The binder covers a mixed surface on the OBG-type G domain of the GTPase Obg from Mycoplasmoides gallisepticum: the phosphate-binding loop, a hydrophobic stretch running from a loop into a strand, and a helix bearing aromatic and charged side chains. None of the binders here has been made or assayed, so all structures and outcomes are computed.

Target sequence: ANVGIVGYPNAGKSTLISKLSNAKPKIANYQFTTLVPILGIVENNDKRLVFADIPGLIENASEGYGLGHDFLRHVERCEVLIHLISMNPLDHDDVIDAYEKIMTELRKYSQLLVNKKMLVVANKMDVEGASENFNKLRSYLAKKGIDISSISAINGDVNNLVDRVFDLYQ

Starting design, a helical minibinder of 79 residues: HLTPEELGFSPEELKDLRKFVEYYAKKTKKYGDDEEKFQRAYGRGAKKYHKIWSKMMDVLDENEDIFEVFNELKEEAAQ

The two are predicted to dock like this:
């Protein structure tokens, strides 16, 4: 896949792929938006990018999640990563911790993964309390020189995310 | 489009792909309205079937015909 989407199960990855497939006048391949919500195709002029939902980055003993080598090598092959994080206060006690746990899993596999082209994307901006979490995370990331975008995938508010991916992909 | 064999699936790998597709289809039907539950089930399935999941992603990186094969297997599983 060209673009890998990483994040917790609550981040909205499947919803994002569904809404991105409909956000531009591009051909989503037939039936995939209804049958395979983990894969999307987005096309711009002469370029076509395959987006894939990468499962299992976050360790949780009760849920059996955890990245093996097989999953992480596919993350490494992506040209661009989208790190999707829910801003809903009910989804995380601490959005900074949520960000860092994903980065820790990537770093455990390869230090080079933390240097991969990445868009950090705050999702679920439509819910109460999301703005406070977004500001907290944005301030933290600004100290690291990392920019963050905000969206509400469920409302279809995906604000030029595809254009930003294509710009970063080159 | 290319057949599973032409995409590089052995007969044993094809059996595993069918199992994963059946799992995926069942969980999509069961959790279609609850994305977090679907995402957790997808993660469990990808872990359980990690070798064939990984092979499927390798094939995807080289040939998008895997989308059509996936859909055909899903249609077969629905019968």
């Amino acid at each position: 896949a060209n673009v890998g989407i990483v994040g917790y199960p609550n981040a909205g990855k499947s919803t994002l792929i569904s809404k991105l497939s409909n956000a531009k006048p591009k051909i989503a391949n037939y039936q995939f938006t209804t049958l395979v919500p983990i894969l999307g195709i987005v096309e711009n002029n002469d370029k076509r990018l395959v987006f894939a939902d990468i499962p299992g980055l976050i360790e949780n003993a009760s849920e059996g999640y955890g990245l093996g080598h097989d999953f992480l090598r596919h993350v490494e092959r992506c040209e661009v990563l989208i790190h999707l994080i829910s801003m809903n206060p009910l989804d995380h006690d601490d959005v900074i911790d949520a960000y860092e746990k994903i980065m820790t899993e990537l770093r455990k596999y390869s230090q080079l993964l933390v240097n991969k082209k990445m868009l950090v994307v705050a999702n679920k901006m439509d819910v109460e309390g999301a703005s406070e979490n977004f500001n907290k995370l944005r301030s933290y990331l600004a100290k690291k020189g990392i920019d963050i975008s905000s969206i509400s995938a469920i409302n279809g508010d995906v604000n030029n995310l595809v254009d930003r991916v294509f710009d970063l992909y080159q | 489009h290319l057949t599973p064999e032409e995409l590089g699936f052995s007969p044993e790998e094809l059996k595993d792909l069918r199992k994963f597709v059946e799992y995926y289809a069942k969980k999509t039907k069961k959790y279609g309205d609850d994305e977090e539950k679907f995402q957790r089930a997808y993660g469990r399935g990808a872990k359980k079937y990690h070798k064939i999941w990984s092979k499927m992603m390798d094939v995807l990186d080289e040939n998008e015909d895997i989308f059509e094969v996936f859909n055909e297997l899903k249609e077969e599983a629905a019968q």

Each step mutates the incumbent, the best design so far, and is judged against it. Mutations always refer to the binder.

## Step 1: Position 24

Tyr24, in binder helix 1, rests against target Val36, Pro37 and Ile38. What happens when p.Tyr24Phe removes its hydroxyl?

Prediction: The variant is expected to be a slightly weaker binder and is set aside. Phe24 keeps target Pro37 and Ile38 but loses Val36, which may account for the small cost.

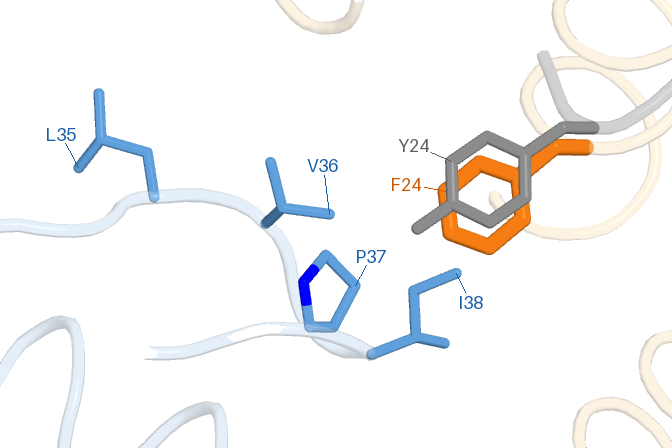
The p.Tyr24Phe site, with the old side chain gray, the new one orange, and target Leu35, Val36, Pro37 and Ile38 blue. The close-ups each come from a single predicted structure, whose polar contacts are dashed; the text counts only contacts that most of the models share.

## Step 2: Position 25

Binder Ala25, also in helix 1, has no lasting contact with the target. Does p.Ala25Val matter?

Prediction: It is probably damaging, by the model, and Ala25 stays. Val25 makes no contact either, but neighbouring Tyr24 loses target Pro37 and Ile38. A branched side chain may sit less comfortably in this helix.

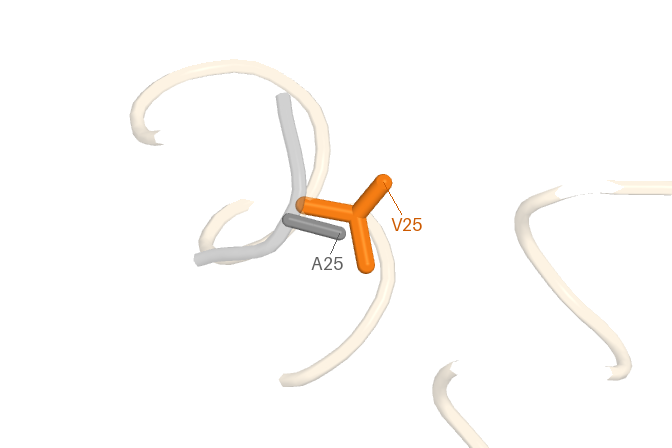
The p.Ala25Val site, with no target residue near enough to draw.

## Step 3: Position 61

Asp61, in binder helix 3, forms a salt bridge with target Arg77 and a hydrogen bond to the backbone of target Ala1. How does p.Asp61Ile fare?

Prediction: It is expected to reduce affinity, so the incumbent stands. Ile61 only grazes target Asn2, Arg48 and Arg77, and binder Asp58 loses its salt bridge to target Arg73. This basic patch seems to prefer a carboxylate to a hydrocarbon.

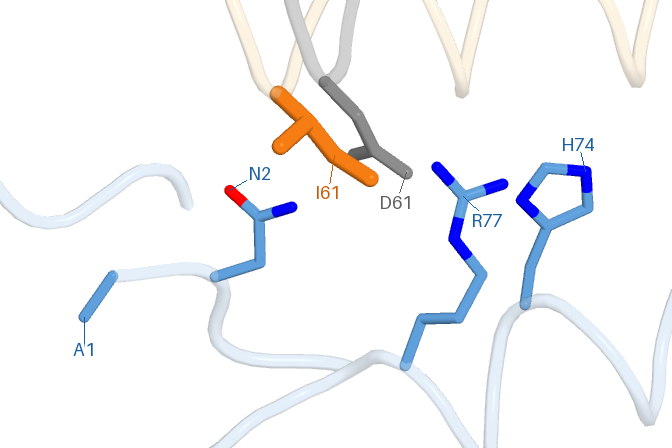
The p.Asp61Ile site beside target Ala1, Asn2, His74 and Arg77.

## Step 4: Positions 39, 40 and 67

In binder helix 2, Gln39 hydrogen-bonds to target Lys13, Ser14 and Asp53, and Arg40 pairs with target Glu63. Phe67, in helix 4, lies on target Leu39 and Ile41. What follows from p.Gln39His, p.Arg40Lys and p.Phe67Glu?

Prediction: This variant is less likely to bind, by the model, and is dropped. His39 lacks the bond to target Lys13, Lys40 lacks the salt bridge, and Glu67 puts a charge against the hydrophobic strand. Any of these could contribute.

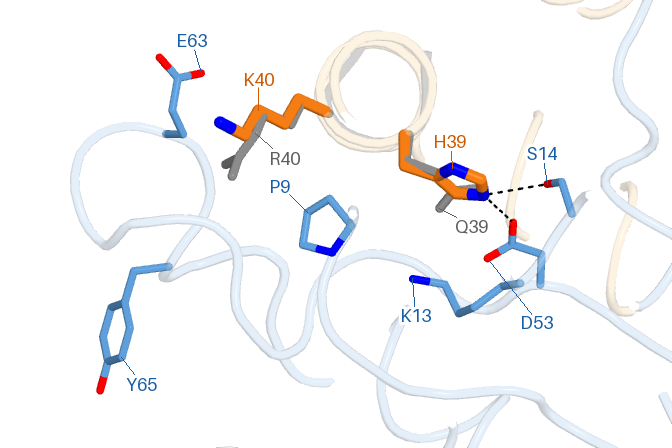
The p.Gln39His and p.Arg40Lys sites with target Pro9, Lys13, Ser14, Asp53 and Glu63.

## Step 5: Position 68

Glu68, in binder helix 4, has no consistent target partner. What does p.Glu68Tyr do?

Prediction: It is expected to enhance affinity, and the variant becomes the incumbent. Tyr68 merely brushes target Phe32, so the contacts do not explain the gain.

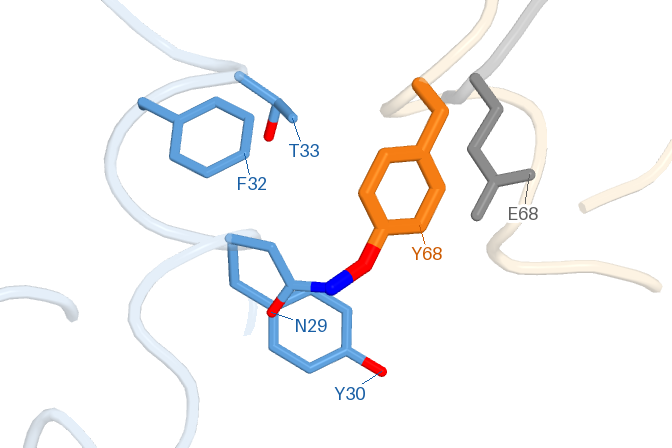
The p.Glu68Tyr site near target Asn29, Tyr30, Phe32 and Thr33.

## Step 6: Positions 35, 61 and 71

Glu35, in binder helix 2, hydrogen-bonds to the backbone of target Lys13, Ser14 and Thr15. Binder Asp61 pairs with target Arg77, while Asn71 in helix 4 has no regular partner. What about p.Glu35Ile, p.Asp61Pro and p.Asn71Val?

Prediction: The set is predicted to be severely damaging and is discarded. The binder cannot be placed reliably, so its new contacts are unknown. Plausibly, isoleucine cannot replace a carboxylate that mimics phosphate in the loop, and proline both removes a charge and strains helix 3.

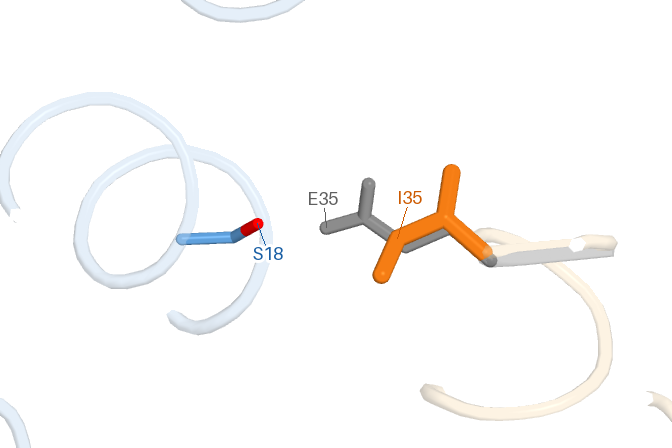
The p.Glu35Ile site near target Ser18, with the old binder superimposed on the new pose.

## Step 7: Positions 22, 67 and 68

Binder Glu22, in helix 1, makes no stable contact, Phe67 covers target Leu39, Gly40 and Ile41, and Tyr68 skims target Phe32. How do p.Glu22Lys, p.Phe67Ile and p.Tyr68Glu compare?

Prediction: A weaker binder is expected, and the incumbent remains. Ile67 touches target Leu35, Leu39 and Ile41, and Glu68 also meets Leu35. Undoing step 5 is a likely cause, though the other mutations may share the cost.

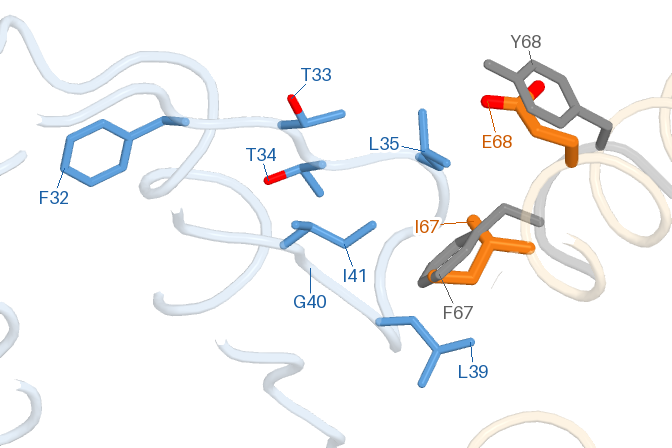
The p.Phe67Ile and p.Tyr68Glu sites with target Phe32, Leu35, Leu39, Gly40 and Ile41.

## Step 8: Positions 28, 47, 60 and 74

Binder Thr28, Lys47, Leu60 and Lys74, one in each helix, touch the target at Val36, at Leu67, at Leu39 and Val50, and at Leu35, respectively. What comes of p.Thr28Gly, p.Lys47Arg, p.Leu60Ala and p.Lys74Val?

Prediction: The variant is expected to be a much stronger binder, and all four mutations carry forward. The binder settles differently, with Arg47 on target Phe71, Ala60 on target Ala1, Val74 on target Ile27 and Gly28 just reaching target Phe32. Smaller side chains may permit the new fit, but no single mutation can be credited.

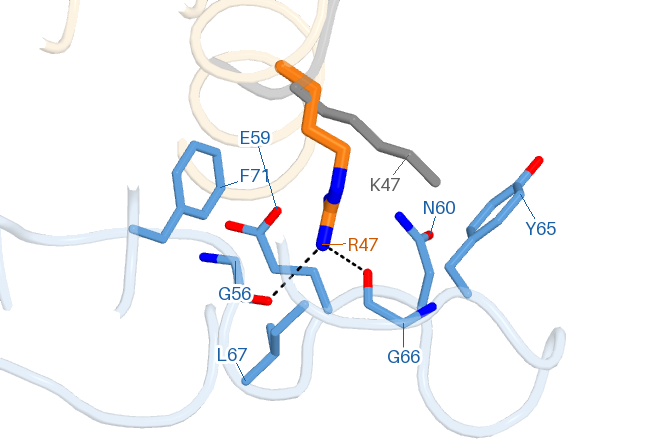
The p.Lys47Arg site among target Glu59, Tyr65, Leu67 and Phe71.

## Step 9: Position 40

Binder Arg40 now leans on target Pro9 without a salt bridge. Does p.Arg40Ile change anything?

Prediction: It is predicted to be tolerated, with no clear gain, so Arg40 stays. Ile40 also meets target Pro9, and binder Arg44 pairs with target Glu63, suggesting that the charge at position 40 is dispensable here.

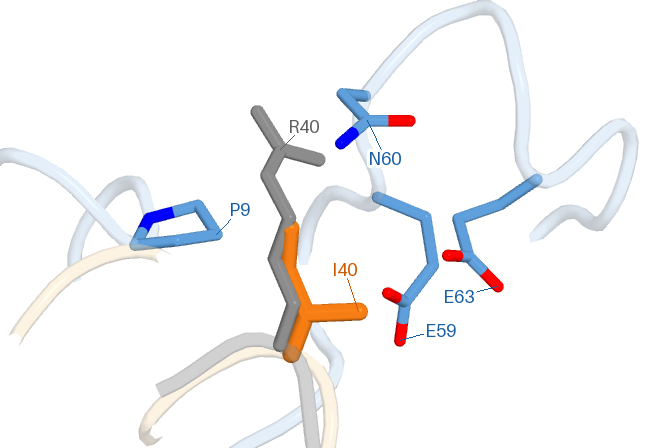
The p.Arg40Ile site with target Pro9, Glu59, Asn60 and Glu63.

## Step 10: Positions 24, 43 and 67

Binder Tyr24 now bonds to the backbone of target Val36 and touches Ile38. In helix 2, binder Gly43 grazes target Pro55, Glu59 and Phe71, while binder Phe67 spans target Ala23, Lys24 and the Leu39–Ile41 strand. What is the effect of p.Tyr24Leu, p.Gly43Ala and p.Phe67Val?

Prediction: Together they are predicted to be advantageous and join the incumbent. Leu24 rests on target Val36, Val67 retains the strand, and Ala43 makes only light contact. Alanine may steady helix 2 while the aliphatic residues suit the hydrophobic surface, though their effects cannot be separated.

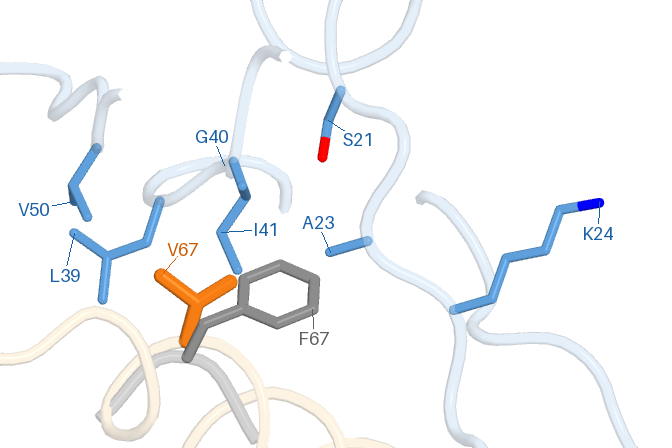
The p.Phe67Val site with target Ala23, Lys24, Leu39, Gly40 and Ile41.

## Step 11: Positions 50, 58 and 75

In binder helix 3, His50 contacts target Asp70 and Phe71, and Asp58 pairs with target Arg73. Glu75, in helix 4, scarcely reaches target Pro25. What do p.His50Tyr, p.Asp58Tyr and p.Glu75Tyr bring?

Prediction: Affinity is expected to stay about level, and none is kept. Tyr50 hydrogen-bonds to target Arg73 and the Asp70 backbone, and Tyr75 to the backbone of target Asn29 and Tyr30. Tyr58 trades the salt bridge for packing against target His74 and Arg77. Gains and losses may cancel.

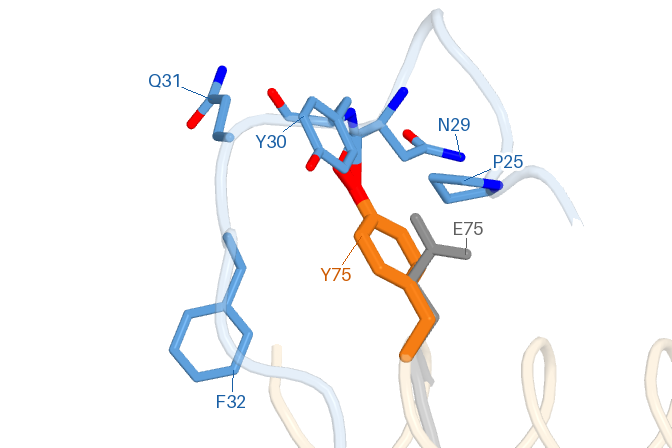
The p.Glu75Tyr site beside target Pro25, Asn29 and Tyr30.

## Step 12: Positions 29, 56, 57 and 60

Binder Lys29, in helix 1, touches target Leu35. In helix 3, Met56 meets target Leu39, Met57 reaches target Leu39, Ala52 and His74, and Ala60 sits by target Ala1. How do p.Lys29Val, p.Met56Val, p.Met57Ile and p.Ala60Ile perform?

Prediction: They are expected to reduce affinity and are left behind. Ile60 adds target Leu39 and Val50, but Val29 loses its partner, Val56 hardly reaches Leu39, and Ile57 keeps only His74. Branched residues probably lack the reach of the long side chains they replace, and may suit the helices less well.

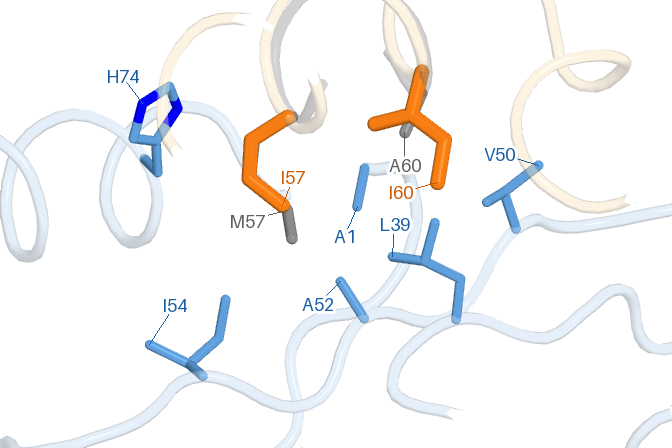
The p.Met57Ile and p.Ala60Ile sites with target Ala1, Leu39, Val50, Ala52 and His74.

## Step 13: Positions 46, 70, 71 and 78

Binder Ala46, in helix 2, touches target Phe71. In helix 4, Phe70 covers target Val36, Ile38 and Leu39, while Asn71 and Ala78 brush target Ala23 and Leu35, respectively. Where do p.Ala46Val, p.Phe70Tyr, p.Asn71Gln and p.Ala78Leu lead?

Prediction: The variant is about as likely to bind, by the model, so the incumbent holds. Val46 meets target Pro55, and Tyr70, Gln71 and Leu78 form hydrogen bonds with target Val36, Ala23 and Tyr30, respectively. Such bonds may do little more than replace bonds to water.

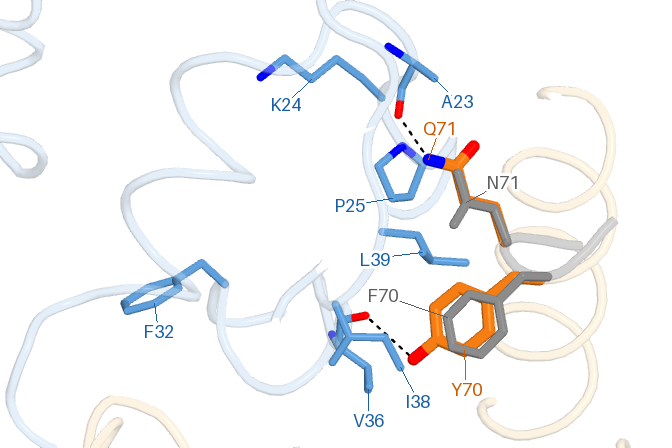
The p.Phe70Tyr and p.Asn71Gln sites with target Ala23, Pro25, Val36, Ile38 and Leu39.

## Step 14: Positions 38, 39 and 75

In binder helix 2, Phe38 lies against target Val36 and Ile38, and Gln39 bonds to target Lys13, Ser14 and Asp53. Binder Glu75 grazes target Pro25. What results from p.Phe38Trp, p.Gln39Tyr and p.Glu75Tyr?

Prediction: A far weaker binder is expected, and the set is rejected. Trp38 keeps only target Val36, Tyr39 bonds instead to target Gly56 and Glu59, and binder Glu35 loses its bonds to the backbone of target Lys13 and Ser14. Bulkier residues in helix 2 likely disturb this polar network, outweighing the contacts Tyr75 gains around target Lys26.

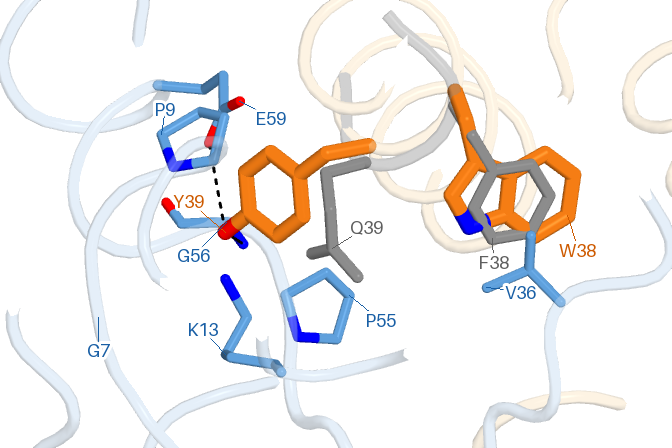
The p.Gln39Tyr and p.Phe38Trp sites with target Pro9, Lys13, Val36, Gly56 and Glu59.

## The overall best

The incumbent from step 10 ranks highest. It combines the mutations of steps 5, 8 and 10, has a confidently modelled interface, and is expected to be a far stronger binder than the start.

Its sequence: HLTPEELGFSPEELKDLRKFVEYLAKKGKKYGDDEEKFQRAYARGARKYHKIWSKMMDVADENEDIVYVFNELVEEAAQ

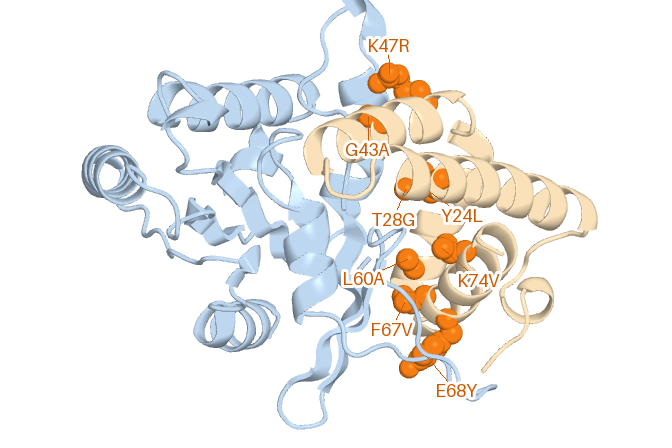
The whole final complex, with the target pale blue, the binder pale orange, and side chains that differ from the start as orange spheres.

## What does this target want from a binder?

The predictions favor polar anchors flanking a hydrophobic centre. At the phosphate-binding loop, they favor a carboxylate at binder position 35 and glutamine at 39. On the other side, binder Asp61 pairs with target Arg77, accompanied by binder Asp58 and Glu64 at target Arg73 and Arg48.

Between these, binder Phe38, Tyr42, Trp53 and Phe70 supply aromatic packing, and the flexible Met56 and Met57 reach target Leu39. Tyrosine is favored over glutamate at binder position 68, where it ends up touching target Ala23 and Ile41 and bonding to Arg48. Small residues at binder positions 28, 43 and 60, aliphatic ones at 24, 67 and 74, and arginine at 47 are supported only in combination.

The predictions argue against removing the acid at binder position 61 and, from grouped mutations, against losing Glu35, crowding positions 38 and 39, shortening the methionines or placing a charge at 67. Extra hydrogen bonds around the rim bring no clear predicted benefit in the combinations tried.